User: Which surface of this bacterial UspA domain-containing protein does the 86-residue minibinder cover?

The target is: MTMKVLCPTDGTPHSMQAVVAAAELATKYGAALTICVVNVAHGGGRGPLIHHWSDAEAQKLLDDAVAVAGQNGQSDVHTAIVIDREAASGIVGYAETHQIDHIVMGTGDKRGLSRLVLGSVAADVAARAHCSVTIAR

The starting binder is: QTLEEYYAAREEFAERFREVRDKLRTEEERYAAADQFTARFKELLAMARSAGGDEEEARGFAEFYDYVLKNILTPEEYREYKRLNQ

This is the structural model for those sequences.
Amino acid sequence: MTMKVLCPTDGTPHSMQAVVAAAELATKYGAALTICVVNVAHGGGRGPLIHHWSDAEAQKLLDDAVAVAGQNGQSDVHTAIVIDREAASGIVGYAETHQIDHIVMGTGDKRGLSRLVLGSVAADVAARAHCSVTIAR
Amino acid sequence: QTLEEYYAAREEFAERFREVRDKLRTEEERYAAADQFTARFKELLAMARSAGGDEEEARGFAEFYDYVLKNILTPEEYREYKRLNQ
């Protein structure tokens, strides 16, 4: 079975550093690389869900990360947009469902304190994931 | 006045959040944005009641409004904002 690496991205410089690290890891170990965006959703009842990113924004984040992975030796990566009410739950759930062996993610520190994306998300993923987690710097 | 108009207004609220969230550089800018979203949220609550929106939808949008505040304010700013605007 081919090793599977998951790299969540949110388009920040720290998340792009994680994409570079994930691409290097995948190349070194001959692993399959998946890049994902967790599009946090809100809502309930009859109304449509309200998402953190528009569909176009989420796709652009993936496209940019795929380009970075390609520049780092990974030209045939998988992508996913994951819908979840929480980013960490989306990452962990995807990893379990798709038998991910290793998660590589950034700190996501936009202003030293982005609560919604990265510091607490990385900590939660590390605490909850059933596979290895690398925090790229 | 209709549910369709309400849903469009909610989406416009979300679009504005996506537009501004990465552009707020100062505490003053963050609090000003929070006030704008709060005023609009209150207008949308009134619109939802007029349009016959249900309680679950109203709760979901209130959760999104809270999420917006948490995204644009620092943790300390968010706690203070909530204390002052209960």

Expert: It covers a stretch from the target's Val40 to Glu57, including a glycine-rich loop that carries Arg46 and Pro48, followed by Ile50, His51, His52 and Trp53. The binder meets it mainly with its first and third helices. All structures and outcomes here are computed predictions about the interface, not measurements.

User: For the first round, what would you expect from glutamine in place of the binder's Arg10?

Expert: Much stronger predicted binding, making this the best design so far. Arg10, in the first helix, rests against the target's Ile50 and hydrogen-bonds to the Pro48 backbone. Glutamine keeps only the Ile50 contact, while the binder's Glu63 gains contact with the target's His42. Shedding a positive charge near the target's Arg46 loop may help, but the contacts do not fully explain the gain.

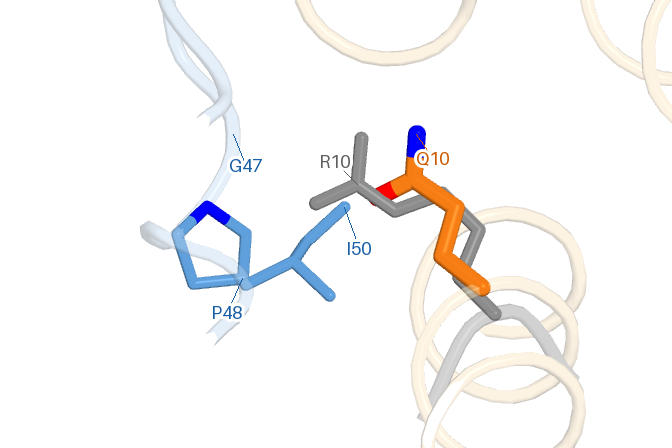
Glutamine in place of Arg10 near the target's Gly47, Pro48 and Ile50, with the old side chain gray, the new one orange and target residues blue. The close-ups each come from a single predicted structure, whose polar contacts are dashed; some don't hold up in repeat predictions, and the text doesn't count them.

User: Is a variant with glutamate in place of Asp54, tryptophan in place of Phe64 and serine in place of Tyr67 worth pursuing?

Expert: No, it is predicted to bind far worse, with no reliable placement on the target. Asp54, in a loop, only grazes the target's Arg46. In the third helix, Phe64 lies against the target's His42 and Ile50, and Tyr67 against Val40, His42 and His52. Tryptophan may crowd this patch and serine leave it uncovered, though their effects cannot be separated.

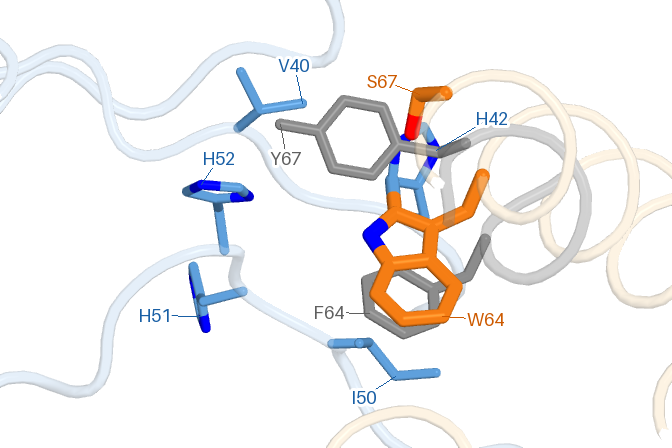
Tryptophan in place of Phe64 and serine in place of Tyr67, with the target's Val40, His42, Ile50, His51 and His52.

User: Does glutamate in place of the binder's Ala46 tend to improve or spoil binding?

Expert: It seems to do neither in the predictions, so it is not kept. Neither side chain at this second-helix position makes lasting contact with the target.

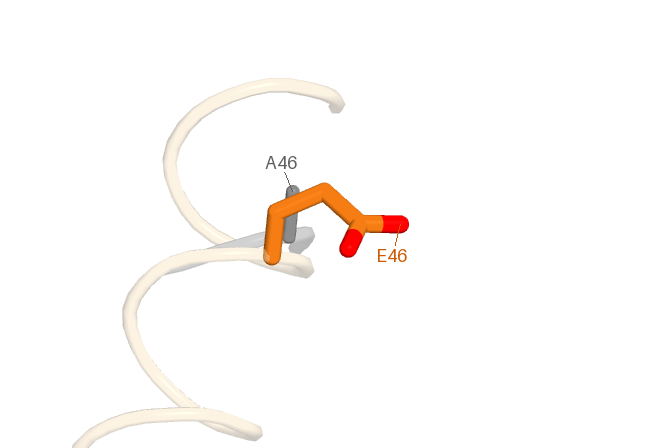
Glutamate in place of Ala46, with no target residue near enough to draw.

User: How would binding shift with aspartate in place of Glu15, glutamate in place of Gln36 and threonine in place of Asp54?

Expert: It would probably not shift, and the design stays as it is. Binder positions 15 and 36 have no stable target contact, and threonine skims the target's Arg46 as aspartate does. The binder's Arg21 gains a salt bridge to the target's Glu57, while the binder's own Glu57 loses a hydrogen bond to the Gly47 backbone, perhaps an even trade.

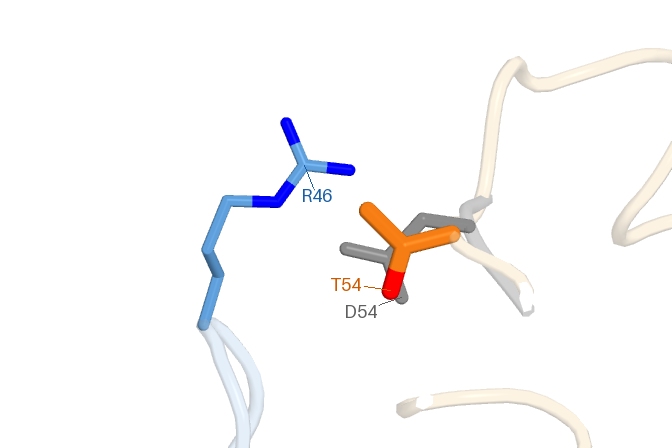
Threonine in place of Asp54 beside the target's Arg46.

User: Stronger, weaker or no change: phenylalanine in place of Tyr7, asparagine in place of Phe17 and alanine in place of the binder's Glu57?

Expert: Far weaker, as modelled, with no dependable bound arrangement. In the first helix, Tyr7 covers the target's Gly47 and Pro48, and Phe17 leans on His52. The binder's Glu57, in the third helix, forms a salt bridge with the target's Arg46 and hydrogen-bonds to that loop's backbone. Alanine can do neither, though losing the Phe17 ring or Tyr7 hydroxyl could also matter.

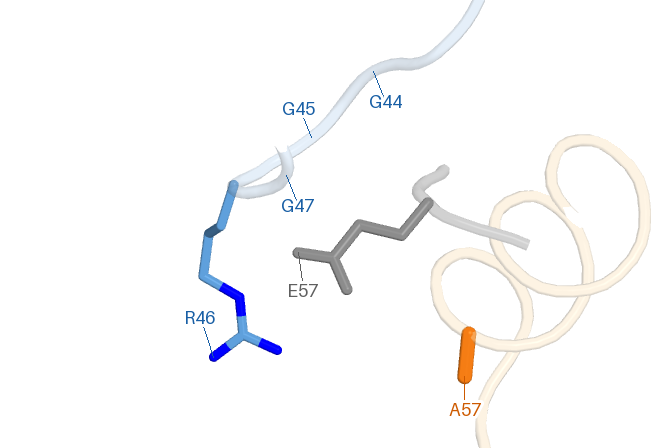
Alanine in place of the binder's Glu57, overlaid on the earlier design's pose, with the target's Gly44, Gly45, Arg46 and Gly47.

User: With serine in place of Thr26, would you call the binder stronger or weaker?

Expert: Neither; predicted binding is comparable, and threonine stays. Removing a methyl group in this binder loop changes little, as neither residue holds a contact with the target.

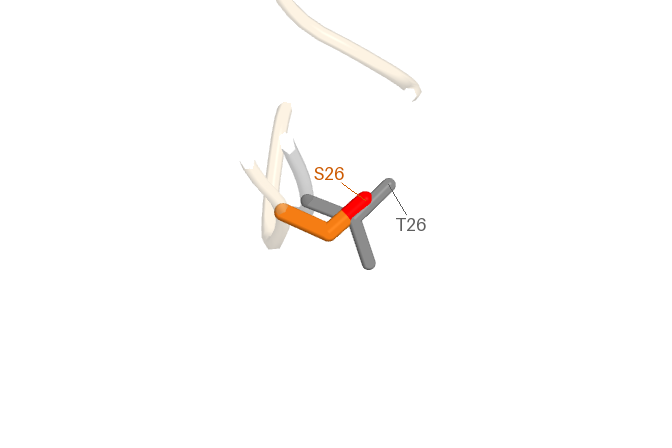
Serine in place of Thr26, with no target residue close enough to show.

User: What would you expect from asparagine in place of Glu11, arginine in place of Lys42 and leucine in place of Ala48?

Expert: Much weaker predicted binding. None of these helical binder positions steadily touches the target, before or after. Yet the binder's Arg18 loses its side-on contact with the target's His52, its Glu57 loses a hydrogen bond to the Arg46 backbone, and its Glu63 loses a salt bridge to Arg85. Arg21 gains a bridge to the target's Glu57, apparently too little to compensate. The binder's helices may have shifted.

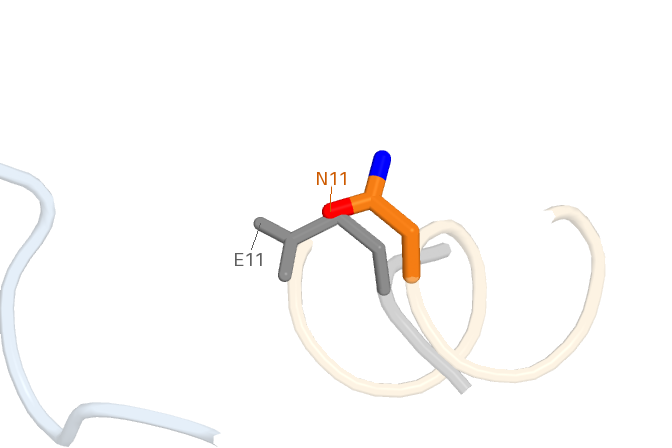
Asparagine in place of Glu11, with no target residue within drawing range.

User: Is it worth pursuing glutamate in place of Gln36, glutamate in place of Ala46 and threonine in place of Asp54 together?

Expert: Yes, it is predicted to bind better, and this becomes the best design so far. Both new glutamates sit in the second helix without steady target contacts, and Thr54 still only brushes the target's Arg46. The binder's Glu56 and Glu57 lose contact with the target's Gly45, and the latter also loses its hydrogen bond to the Gly47 backbone. These contacts do not explain the improvement, and this round cannot credit any single replacement.

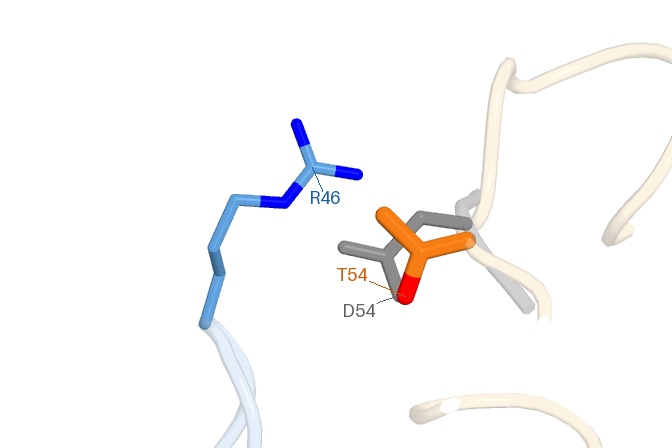
Threonine in place of Asp54, shown with the target's Arg46.

User: Does leucine in place of Tyr67 tend to improve or spoil binding?

Expert: It spoils predicted binding badly, leaving no convincing docked position. Tyr67 spreads over the target's Val40, His42 and His52 and hydrogen-bonds to His52. Leucine is hydrophobic but has neither a flat ring nor a hydroxyl, which suggests that hydrophobicity alone is insufficient here.

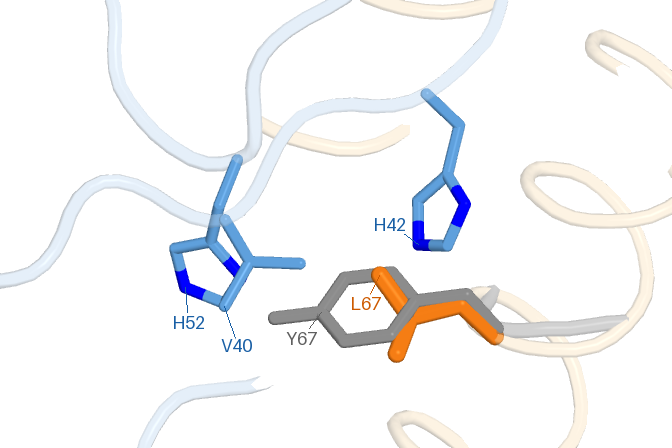
Leucine in place of Tyr67, superimposed on the earlier design's pose, with the target's Val40, His42 and His52.

User: How would binding shift with arginine in place of Gln10, lysine in place of Arg21 and aspartate in place of the binder's Glu57?

Expert: It would likely weaken. Arg10 recovers its hydrogen bond to the target's Pro48 backbone. Lys21, in the first helix, still touches the target's His52 but lacks arginine's hydrogen bonds to it and salt bridge to the target's Glu57. The shorter Asp57 bonds to the loop backbone but loses the bridge to Arg46. Keeping a charge evidently need not keep its interactions, though restoring Arg10 may also contribute.

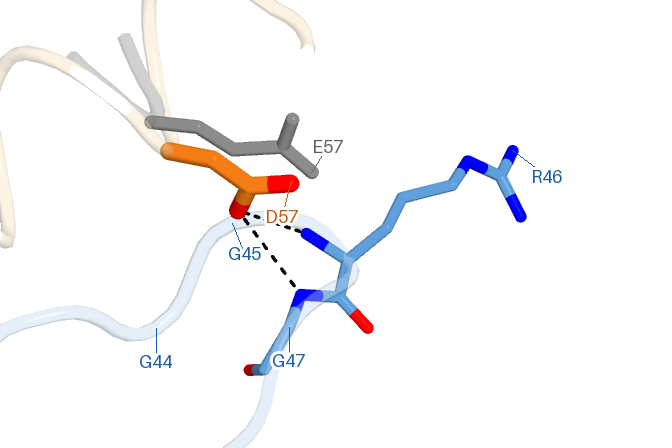
Aspartate in place of the binder's Glu57, with the target's Gly44, Gly45, Arg46 and Gly47.

User: Which bin fits phenylalanine in place of Tyr7, lysine in place of Arg21 and tyrosine in place of Phe64: stronger, weaker or unchanged?

Expert: Weaker, by a large predicted margin. Phe7 preserves the contacts with the target's Arg46, Gly47 and Pro48. Lys21 keeps the salt bridge this time but again loses the hydrogen bonds to His52, and Tyr64 loses contact with His51. The binder's Gln10 also leaves Ile50, and its Arg18 and Gly52 lose hydrogen bonds to the target's backbone. Several conservative changes together seem to loosen the whole fit.

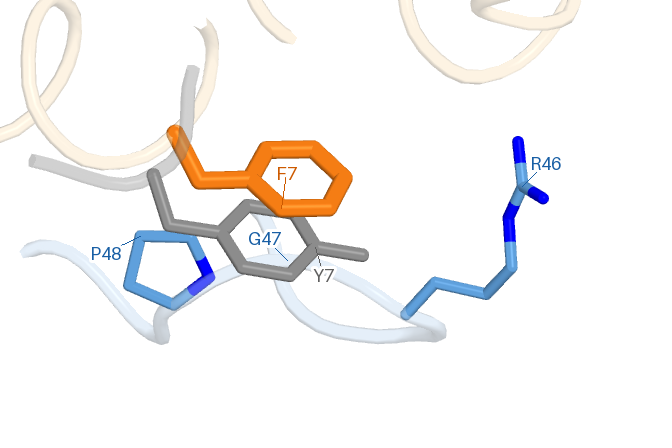
Phenylalanine in place of Tyr7, with the target's Arg46, Gly47 and Pro48.

User: Would methionine in place of Leu3, leucine in place of Arg18 and phenylalanine in place of Arg21 make a stronger or weaker binder?

Expert: A far weaker one in the predictions, with its position on the target unresolved. Leu3 has only marginal contact with the target's Arg46. Arg18, however, hydrogen-bonds to the backbone of His51 and His52 and lies against Trp53, while Arg21 also bonds to His52. Nonpolar side chains cannot supply those bonds, which is a plausible cause.

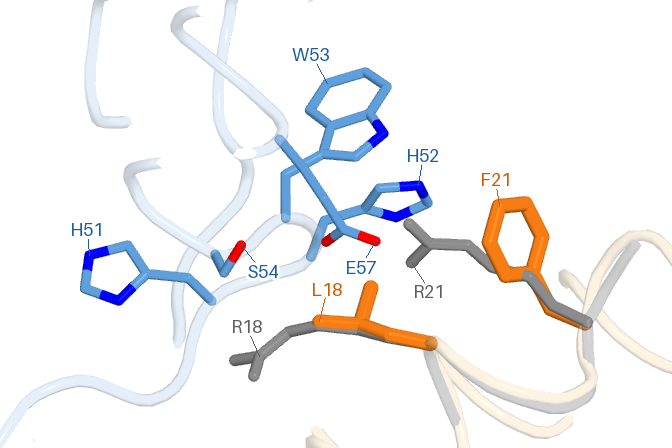
Leucine in place of Arg18 and phenylalanine in place of Arg21, set on the earlier design's pose, with the target's His51, His52, Trp53, Ser54 and Glu57.

User: What would isoleucine in place of Gln10, arginine in place of Phe17 and histidine in place of Phe64 do to binding?

Expert: Probably weaken it greatly; no trustworthy complex emerges. Gln10 meets the target's Ile50, Phe17 meets His52, and Phe64 spans His42, Ile50 and His51. Polar replacements may suit those ring contacts poorly, and branched isoleucine could fit differently, but the blame cannot be divided.

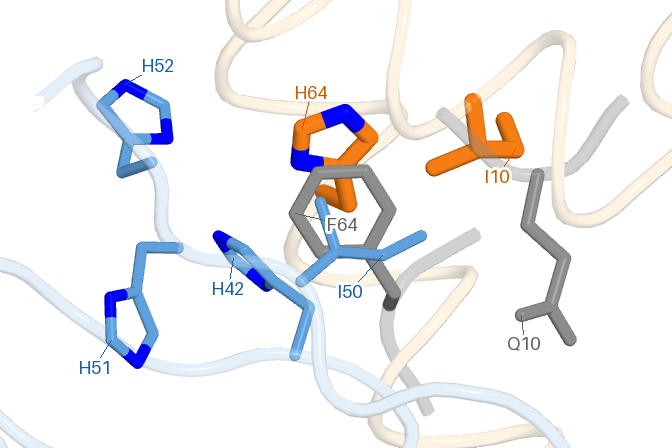
Histidine in place of Phe64 and isoleucine in place of Gln10, with the target's His42, Ile50, His51 and His52.

User: Is tyrosine in place of Phe17, with methionine in place of Arg21 and glutamate in place of the binder's Gly52, worth pursuing?

Expert: No, predicted binding is far worse, and the docking is uncertain. Tyrosine adds a hydroxyl to the ring that meets the target's His52, and methionine lacks Arg21's charge and hydrogen-bond donors. The backbone of Gly52 bonds to the target's Arg46, and a side chain there might distort the binder's loop. Any of these could contribute.

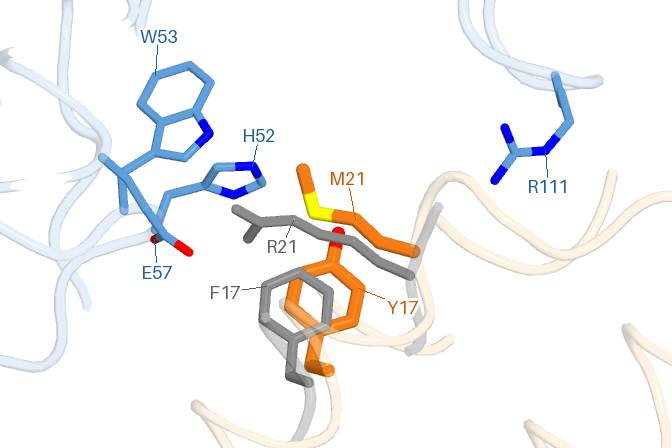
Methionine in place of Arg21 and tyrosine in place of Phe17, with the target's His52, Trp53, Glu57 and Arg111.

User: Does aspartate in place of Thr54 tend to improve or spoil binding?

Expert: It tends to spoil it in the predictions. Either residue makes only glancing contact with the target's Arg46. The binder's Glu56 and Glu57 regain their Gly45 contacts, and the Gly47 hydrogen bond returns, so added contacts need not help. This isolates a preference for threonine in the present design, although it brought no gain alongside different replacements in the fourth round.

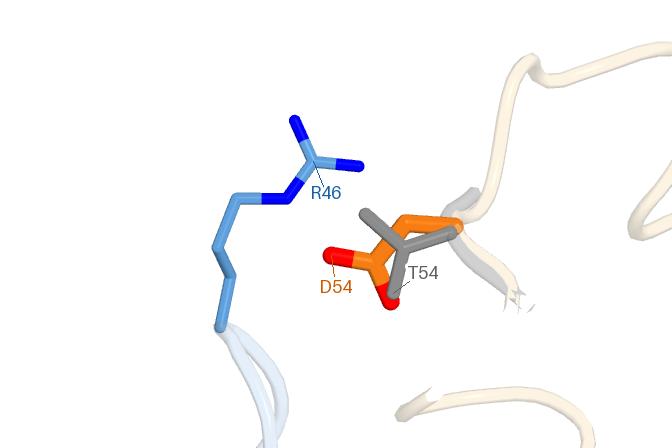
Aspartate in place of Thr54 next to the target's Arg46.

User: How would binding shift with glutamate in place of Tyr67?

Expert: It would likely weaken sharply, with no credible binding position. Glutamate can accept hydrogen bonds but offers no ring to cover the target's Val40, His42 and His52. Taken with leucine, this suggests the site favors tyrosine's combination of a broad face and a polar tip.

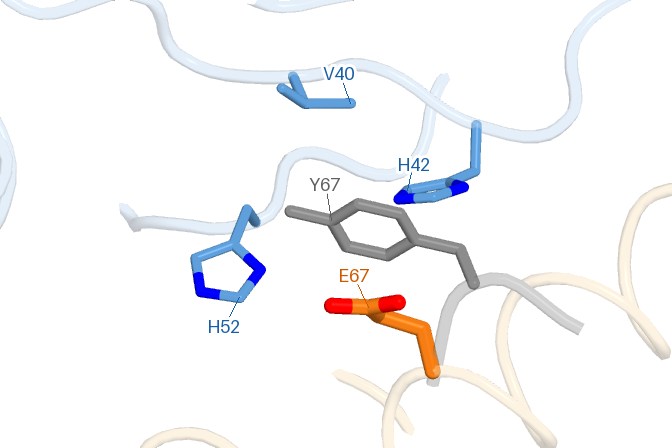
Glutamate in place of Tyr67, with the target's Val40, His42 and His52.

User: How would you sort arginine in place of Tyr7: stronger, weaker or no change?

Expert: Weaker, as computed. Arginine keeps the contact with the target's Pro48 and hydrogen-bonds to the Arg46 backbone, but gives up the ring's coverage of Arg46 and Gly47. The binder's Thr54, Glu56 and Glu57 find new contacts along that loop, while its Gly52 and Glu57 lose their hydrogen bonds to Arg46. A positive charge beside the target's arginine may be unfavorable.

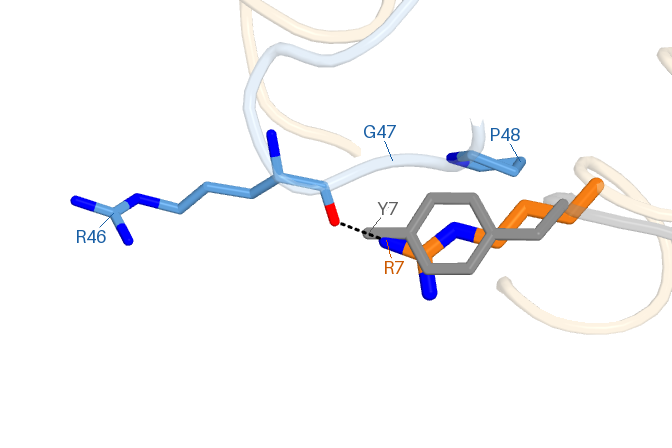
Arginine in place of Tyr7, with the target's Arg46, Gly47 and Pro48.

User: With phenylalanine in place of Arg21, asparagine in place of Glu56 and asparagine in place of Gly60, is the binder stronger or weaker?

Expert: Much weaker by prediction, with no well-defined pose. Phenylalanine cannot reproduce Arg21's polar bonds to the target's His52 and Glu57. In the binder's third helix, Glu56 lightly touches the target's Gly45, and Gly60 sits just beside His42 and Gly43, where a side chain might not fit. No single cause is isolated.

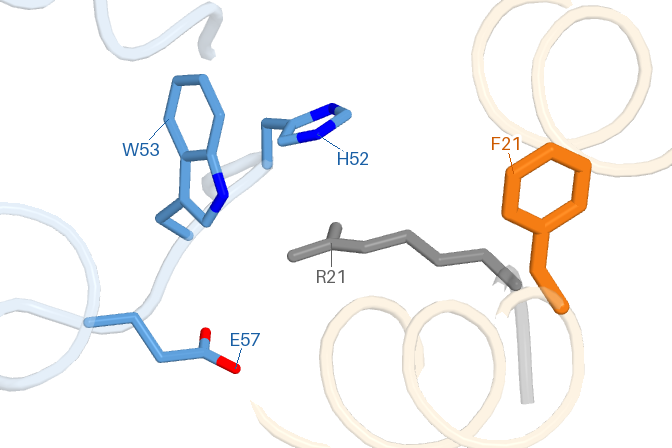
Phenylalanine in place of Arg21, laid over the earlier design's pose, with the target's His52, Trp53 and Glu57.

User: Which design comes out best overall?

Expert: The one from the eighth round, with a confidently modelled interface and far better predicted binding than the start. It carries glutamine in place of Arg10, glutamate in place of both Gln36 and Ala46, and threonine in place of Asp54.

Its sequence is: QTLEEYYAAQEEFAERFREVRDKLRTEEERYAAADEFTARFKELLEMARSAGGTEEEARGFAEFYDYVLKNILTPEEYREYKRLNQ

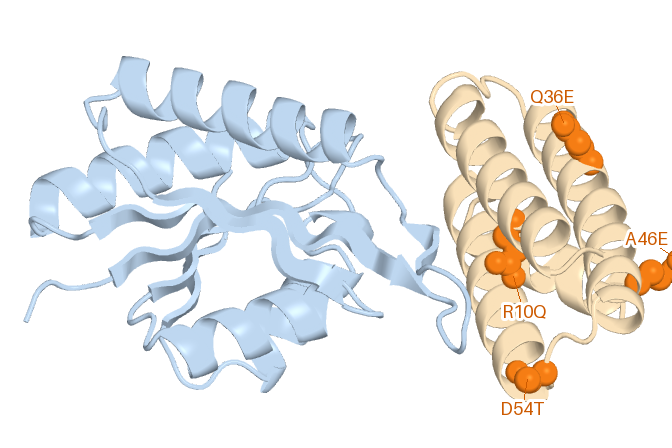
The whole final complex, with the target pale blue, the binder pale orange and the side chains that differ from the start as orange spheres.

User: What does this target want from a binder?

Expert: The predictions favor aromatic rings over its exposed side chains, with polar groups reaching its backbone. Single replacements give the clearest support: tyrosine at binder position 67 against the target's Val40, His42 and His52, tyrosine over arginine at 7, glutamine over arginine at 10, and, in this design, threonine over aspartate at 54.

The modelled interface also uses the binder's Phe17 against His52, Phe61 and Phe64 against Ile50, and Arg18 and Arg21 to hydrogen-bond around His52. The binder's Gly52 and Glu57 hold the target's Arg46, and its Glu63 pairs with Arg85. Evidence here is less direct, since these positions change only in groups or not at all.

The predictions argue against removing those rings, swapping the arginines at 18 and 21 for nonpolar residues, using lysine at 21, or adding positive charge near the target's Arg46 loop. Even replacements without direct target contact need checking, as they can disturb the predicted fit.